Engineer: How does a nanobody grip a surface where exposed hydrocarbon lies among charged side chains and backbone groups that need water or a hydrogen-bond partner? The target is a bacterial L-2-amino-thiazoline-4-carboxylic acid hydrolase.

Target sequence: MSEQGEKVKLRYCESGPLHLDFHRTTNGTIAYIREKYGVEFLREIIRRTAHDVYRAIHEDLKRGDPEHLVAHWQHFMEREEADFTISRDGEEITMVVRRCPAYAWVLKRGIVPDEAFCEQTIALNNAFAEGTPFEITTKVTGEGMCVQTIRRRRDDTK

Starting nanobody: EVQLVESGGGLVQPGGSLRLSCAASGYTVSTRTNGWYRQAPGKGREFVAAIFKSGGTYYADSVKGRFTISRDNSKNTVYLQMNSLRAEDTAVYYCAAMALRYDEEGYWGQGTQVTVSS

Predicted starting complex, target first:
């Protein structure tokens, strides 16, 4: 494998299992923000995360390049030992998540994912699409299951 | 006071079936997410299944297709139907009224032994 040929730099690349309390703390924070300030404020915090914390991914998307986001999806899901598949059909990129690792981690600890728990994915993907030629959508298909899709917009048809 | 009392465990042959019951008091089962966990000797507690307030269900990969979680609101009881039992299903099974947030307490039953003996 050529290290020189790697096209995507994973800014938040960590090896090994995620810290034990990360998903529990994330769930608790989401629940608190939703209860205290409402879901729209939660979405705004997540929007800022997409644009500021994940700026490198968002900038690549603005240039019409989705591969940094796809690599981030692949890396995160592999690190978390998720049950997922990323596939391509023409220019459409689809990730099917059959067992969400964040969901599984909180349930393992006897903790219920908050009703807004999936906003960390839904709102993040929506925010990644802002100012880009892409639509990036998340469809929750069941408990701990979703389909995330990257499609190039067809602006000349609108 | 929240209490959970499991029943229905026992000795069963491989391929057999058991139905576990979890009688709840001190809360209404439809108002919380309820789950089943199990612990084999010398192992950590393992998630088995959950039933959410919405009625949606979630299963560990090891039991999917063989186990079914359900509830009966009129009896305030949660069930685990276990089919096609295998030796690796041998464990103490615990019912849980699951915590919503890390700053809330979850509640656990005393456990019921399930032994699958070949």
């Amino acid at each position: 494998m050529s290290e020189q040929g790697e096209k995507v730099k994973l800014r938040y690349c960590e090896s090994g299992p995620l810290h034990l309390d990360f998903h529990r703390t994330t769930n608790g924070t989401i629940a608190y923000i939703r209860e205290k300030y409402g879901v729209e404020f939660l979405r705004e915090i997540i929007r800022r995360t997409a644009h500021d914390v994940y700026r490198a991914i968002h900038e690549d998307l603005k240039r019409g390049d989705p591969e940094h986001l796809v690599a981030h999806w692949q890396h995160f899901m592999e690190r978390e030992e998720a049950d997922f598949t990323i596939s391509r059909d023409g220019e459409e990129i689809t990730m099917v998540v059959r067992r969400c690792p964040a969901y599984a981690w909180v349930l393992k600890r006897g903790i219920v994912p908050d009703e807004a728990f999936c906003e960390q994915t839904i709102a993040l993907n929506n925010a990644f699409a802002e100012g880009t030629p892409f639509e990036i959508t998340t469809k929750v298909t069941g408990e701990g299951m979703c389909v995330q899709t990257i499609r190039r917009r067809r602006d000349d048809t609108k | 006071e929240v209490q959970l009392v499991e029943s229905g465990g026992g000795l069963v042959q491989p391929g057999g079936s058991l139905r576990l019951s979890c009688a709840a008091s001190g809360y209404t089962v439809s108002t919380r997410t309820n789950g089943w966990y199990r612990q084999a000797p010398g192992k950590g507690r393992e998630f088995v299944a959950a039933i959410f307030k919405s009625g949606g269900t979630y299963y560990a990969d090891s039991v999917k297709g063989r186990f079914t979680i359900s509830r009966d609101n009129s009896k305030n009881t949660v069930y685990l139907q276990m089919n096609s039992l295998r030796a690796e299903d041998t464990a103490v099974y615990y019912c849980a009224a699951m915590a919503l947030r890390y700053d809330e307490e979850g509640y656990w039953g005393q456990g019921t032994q399930v032994t699958v003996s070949s």

Analyst: The structures are computed, and every verdict on binding is a prediction drawn from a modelled interface, with nothing measured. Numbering runs sequentially along each chain, without an antibody scheme. At the start, the binder's aromatic residues gather around the target's Leu107, its Asp61 forms a salt bridge with the target's Arg99, and CDR3 runs past the target's Gly110 and Val112.

Engineer: Take F52Y with Y102D. The binder's Phe52, in CDR2, lies against the target's Tyr103, Leu107, Val112 and Glu143, while Tyr102, in CDR3, rests on the target's Gly28.

Analyst: The predicted effect is strongly negative, and no reliable pose emerges. Either the added hydroxyl or the new charge could be costly to bury.

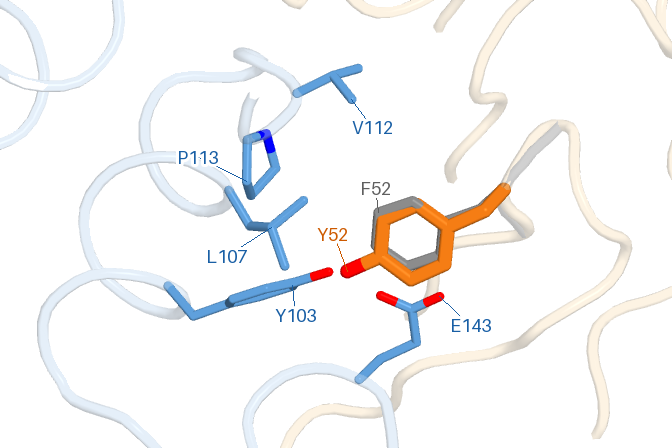
F52Y on the earlier pose near the target's Tyr103, Leu107 and Val112, with the old side chain gray, the new one orange and target residues blue. Each close-up shows one of several predicted models, with close polar atoms joined by dashes; a bond that most other predictions lack is treated as absent in the text.

Engineer: What about T57R and A99V? Thr57 in CDR2 grazes the target's Glu143, and Ala99 in CDR3 makes backbone hydrogen bonds with the target's Gly110 and Val112.

Analyst: The predicted effect is negative, with the placement uncertain. A branched valine might crowd that backbone pairing, though arginine could also be responsible.

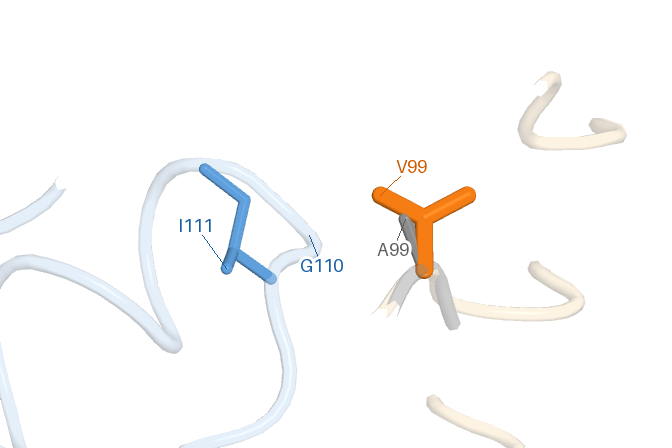
A99V beside the target's Gly110 and Ile111.

Engineer: And A99V with Y58H? Tyr58, in CDR2, contacts the target's Leu107 and Glu143.

Analyst: This mutant also has a negative predicted effect and no trustworthy pose. Valine is a shared suspect, but histidine is also a smaller, more polar cover for leucine.

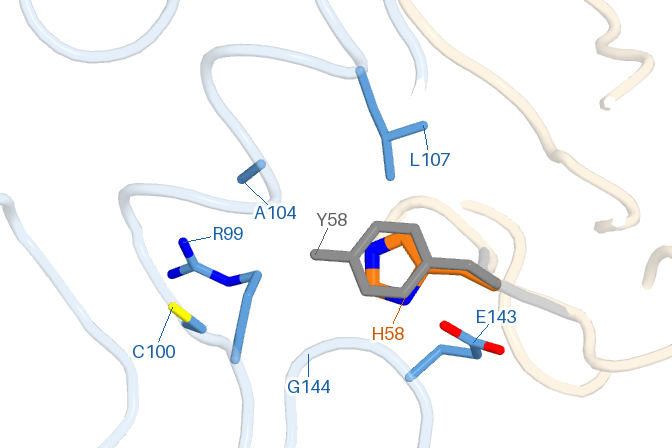
Y58H on the earlier pose, near the target's Ala104, Leu107 and Glu143.

Engineer: Suppose that tyrosine changes by Y58F, alongside D103N. The binder's Asp103, in CDR3, has no lasting target contact.

Analyst: The predicted effect is positive, making this the best design so far. Phe58 keeps the old partners and adds the target's Arg99, Tyr103, Ala104 and Gly144, while the binder's Tyr59 backbone gains a hydrogen bond to Arg99. Losing the hydroxyl probably lets the ring settle closer. Asn103 makes no steady contact, although removing a charge may contribute.

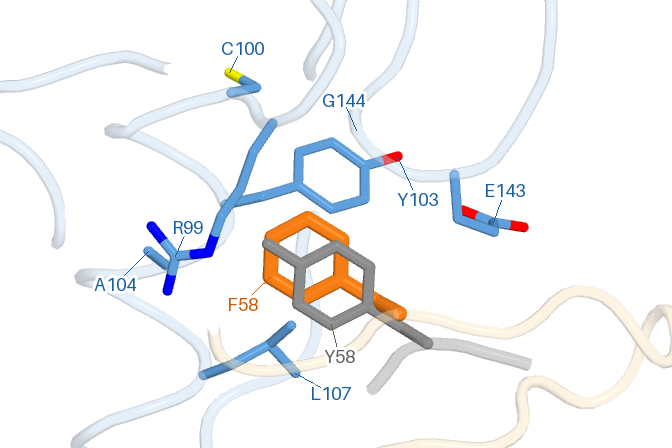
Y58F among the target's Arg99, Tyr103, Ala104 and Leu107.

Engineer: From there, what do F58Y and Y59L do to that ring's patch and the neighbouring backbone bond?

Analyst: Their predicted effect is negative. Tyr58 retreats to the target's Leu107 and Glu143, and Leu59 loses the bond to Arg99. Leucine has the same backbone groups, so the loss presumably reflects altered positioning.

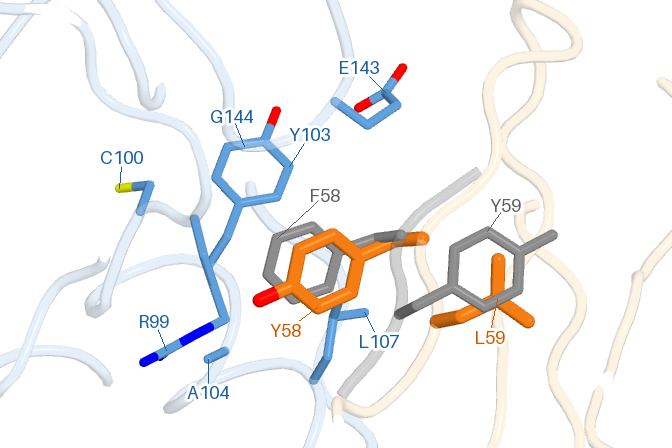
F58Y and Y59L near the target's Arg99, Leu107 and Glu143.

Engineer: Now pair F58Y with S54G. Ser54, in CDR2, hydrogen-bonds to the target's Glu143.

Analyst: Here the predicted effect is strongly negative, without a dependable pose. Glycine removes the bonding hydroxyl and may loosen the loop, perhaps compounding a poorer fit at position 58.

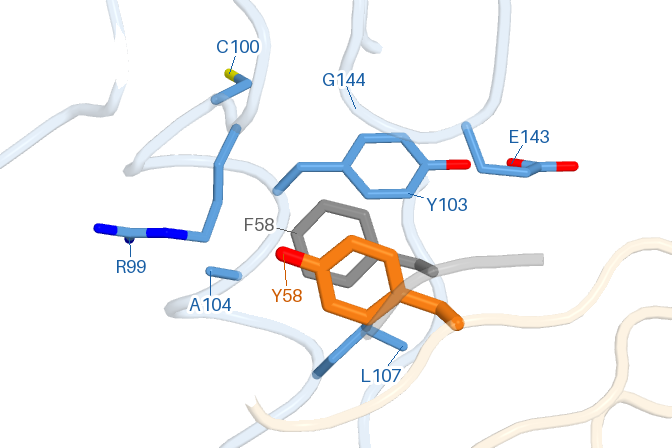
F58Y beside the target's Tyr103, Ala104 and Glu143.

Engineer: How about T57K and A99H? Thr57 brushes the target's Glu143, and Ala99 now only skims the target's Gly110 and Val112.

Analyst: The predicted effect is negative. Both replacements keep the same faint contacts, and lysine gains no salt bridge. The contacts do not explain the decline.

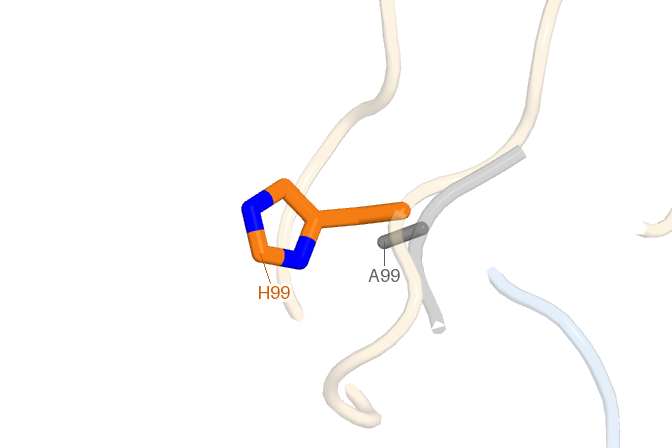
A99H, with no target residue close enough to be drawn.

Engineer: Consider G56I with Y102F. Gly56 in CDR2 sits at the edge of the target's Glu143, and Tyr102 lies on the target's Gly28 and Ala31.

Analyst: The predicted effect is about neutral, so the best design so far stands. The pose differs, with Ile56 grazing the target's Arg48 and Phe102 holding no steady contact. That rearrangement obscures what either side chain contributes.

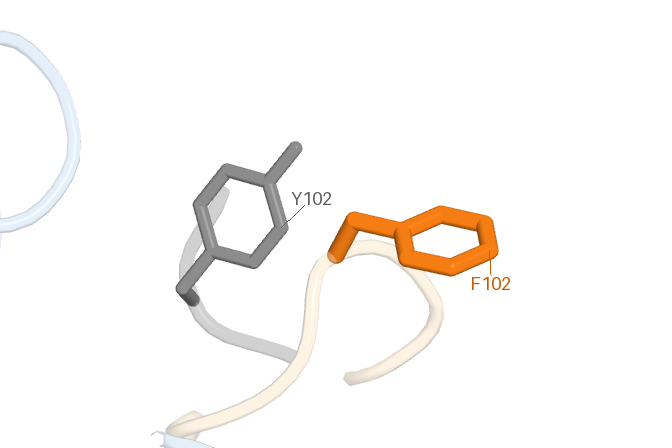
Y102F with the old binder laid onto the new pose and no target residue near enough to draw.

Engineer: What of E104Q and G106P? Neither of these CDR3 residues touches the target consistently.

Analyst: They bring a positive predicted effect and are both carried forward. Pro106 lightly meets the target's Gly110, while Gln104 still has no steady partner. Contacts explain little here. Proline may stiffen the loop, or the lost negative charge may help.

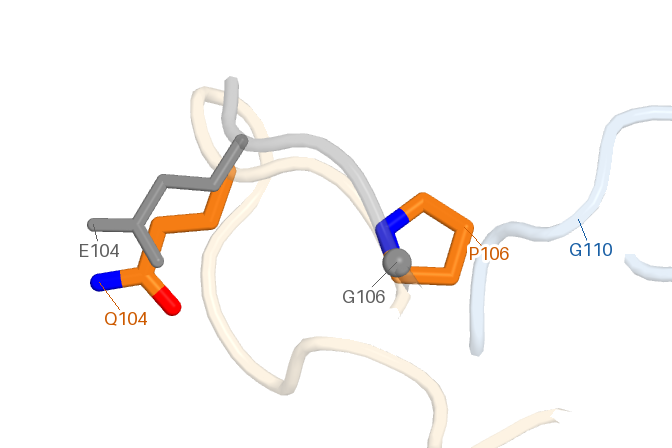
G106P and E104Q near the target's Gly110.

Engineer: Next are F52D and F58L. Both rings touch the target's Tyr103 and Leu107, with Phe52 also reaching Val112 and Phe58 reaching Ala104.

Analyst: The predicted effect is heavily negative, and the model finds no convincing pose. Aspartate would put charge against hydrocarbon and near the target's Glu143, while leucine offers less surface than a ring.

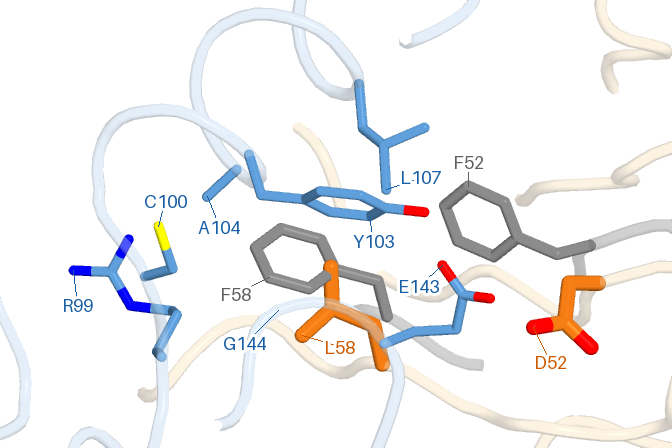
F58L and F52D by the target's Tyr103, Leu107 and Glu143.

Engineer: What if Phe52 keeps a ring, through F52Y, and Y102Q replaces the tyrosine on the target's Gly28?

Analyst: A large negative effect is predicted. The pose shifts, taking Tyr52 to the target's Val112, Asp114 and Glu115, with a hydrogen bond to the Pro113 backbone. Gln102 keeps Gly28 and bonds to the target's Thr29 backbone, but Phe58 loses Arg99, Ala104 and Gly144. The new polar contacts apparently cannot repay that loss.

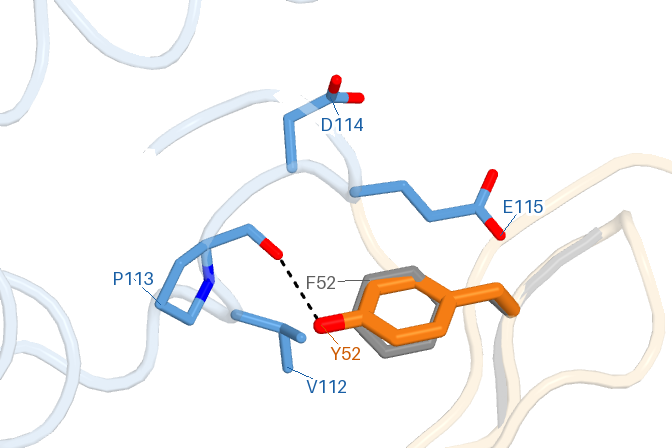
F52Y with the old binder laid onto the new pose, near the target's Val112, Pro113, Asp114 and Glu115.

Engineer: Take A99M and Y102V. Ala99 is just within reach of the target's Val112, and Tyr102 still rests on Gly28.

Analyst: The predicted effect is sharply negative, with no pose to trust. Methionine may be too long for its space, or valine may cover too little. This pair cannot separate the two.

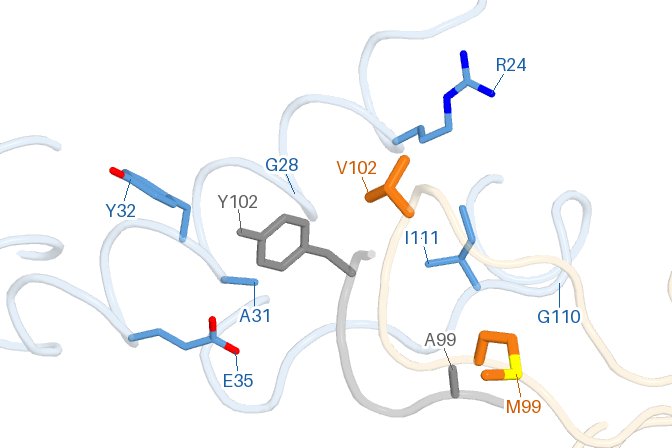
Y102V and A99M near the target's Gly28, Ala31 and Gly110.

Engineer: And T33V with F58Y? Thr33, in CDR1, leans on the target's Val112, and Phe58 spans the patch around Ala104.

Analyst: The predicted effect is negative. Val33 keeps Val112 and the binder's Leu100 joins it, but Phe52 leaves it. Tyr58 loses the target's Tyr103 and Ala104, and the Tyr59 backbone bond disappears, again suggesting that the hydroxyl interferes.

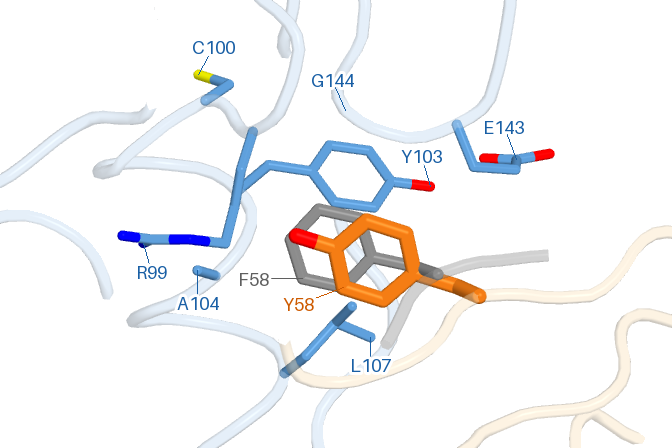
F58Y among the target's Arg99, Tyr103, Ala104 and Leu107.

Engineer: What about T33S at that Val112 contact, with M98N? Met98, in CDR3, covers the target's Leu107 and Gly110.

Analyst: For this mutant the predicted effect is negative. Ser33 retains Val112, while Asn98 moves to the target's Ile111 and Val112, bonding to the latter's backbone. The pose shifts, and although the binder's Lys53 gains a salt bridge to the target's Glu35, Phe52 loses Tyr103, Leu107 and Glu143. Methionine may help hold the binder over the leucine.

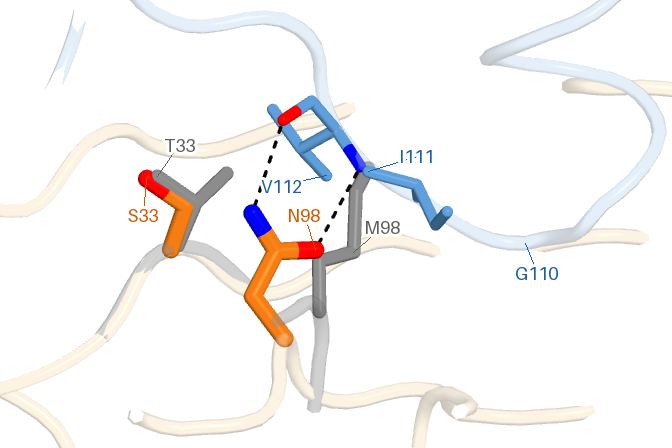
M98N and T33S with the old binder laid onto the new pose, beside the target's Gly110, Ile111 and Val112.

Engineer: How do F52R and F58R fare, replacing both rings on the target's Leu107, close to Glu143?

Analyst: The predicted effect is strongly negative, and the placement is unresolved. Even with glutamate nearby, these charges would probably be costly to bury, and the target's Arg99 could repel them.

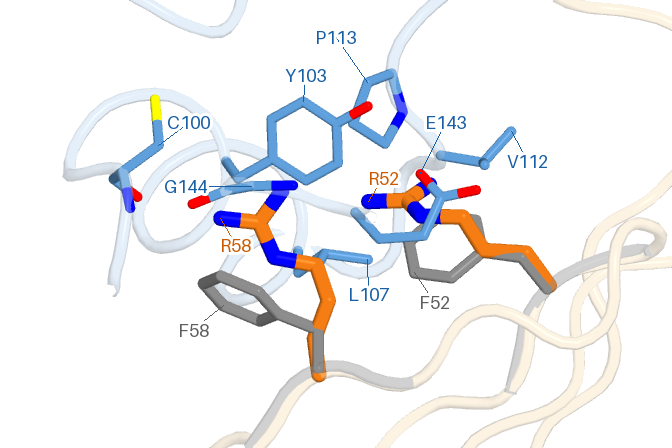
F58R and F52R on the earlier pose, near the target's Tyr103, Leu107 and Glu143.

Engineer: Consider A99G with Y102V, again changing the light touch on the target's Val112 and the ring on Gly28.

Analyst: The predicted effect is positive, and this becomes the best design so far. Gly99 still skims Val112, while Val102 contacts the target's Asn27 and Ala31. The binder's Asn103 now hydrogen-bonds to Asn27 and the Arg24 backbone. Met98 trades Leu107 for Val112, Phe52 loses Val112, and the binder's Arg101 loses its salt bridge to the target's Glu35. Smaller side chains may let CDR3 reseat against the helix. Since Y102V also accompanied A99M, the residue at 99 evidently matters in that pairing.

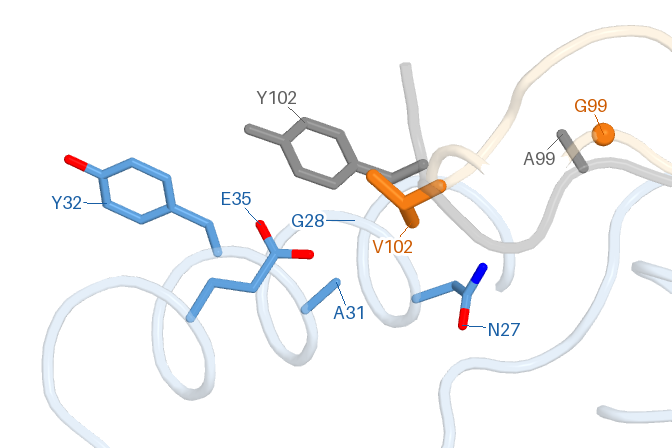
Y102V and A99G near the target's Asn27, Gly28 and Ala31.

Engineer: What about F58Y with Q104E? Phe58 covers the target's patch from Arg99 to Gly144, and Gln104 grazes the target's Gly110.

Analyst: The predicted effect is markedly negative, a large drop. Tyr58 keeps only the target's Leu107 and Glu143, and Glu104 brushes Gly110 and Ile111. The binder's Tyr37 gains a bond to the Gly110 backbone and Met98 regains Leu107, seemingly too little to offset the ring's poorer fit and perhaps the restored charge.

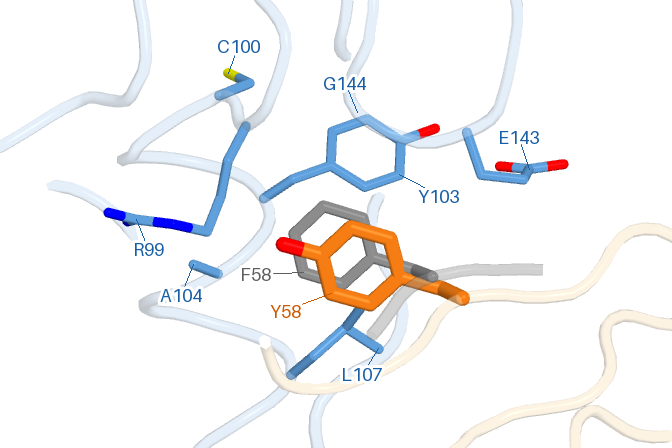
F58Y near the target's Ala104, Leu107 and Glu143.

Engineer: Which design comes out best overall?

Analyst: The one carrying Y58F, A99G, Y102V, D103N, E104Q and G106P. Its predicted effect relative to the start is strongly positive, though confidence in its interface is only moderate.

Final sequence: EVQLVESGGGLVQPGGSLRLSCAASGYTVSTRTNGWYRQAPGKGREFVAAIFKSGGTFYADSVKGRFTISRDNSKNTVYLQMNSLRAEDTAVYYCAAMGLRVNQEPYWGQGTQVTVSS

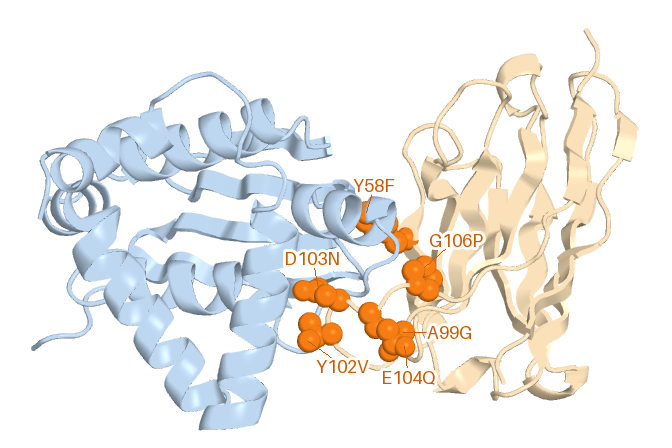
The whole final complex, with the target pale blue, the binder pale orange and side chains that differ from the start as orange spheres.

Engineer: So what does this target want from a binder?

Analyst: The predictions favor an aromatic cover for the target's Leu107, built from the binder's Tyr37, Phe47, Phe52 and Phe58, with plain phenylalanine at 52 and 58. Around it, the binder's Tyr59 backbone and Asp61 hold the target's Arg99, while Thr33 and Met98 meet Val112. In CDR3 they favor glycine at 99 together with valine at 102, neutral amides at 103 and 104, and proline at 106, with Asn103 bonding to the helix at the target's Asn27.

They disfavor hydroxyls or charges at binder positions 52 and 58, anything larger than alanine at 99, and new polar contacts that pull the rings off their patch. Because the substitutions all come in pairs, these preferences are inferences, firmest where the pattern recurs, as it does for phenylalanine over tyrosine at 58.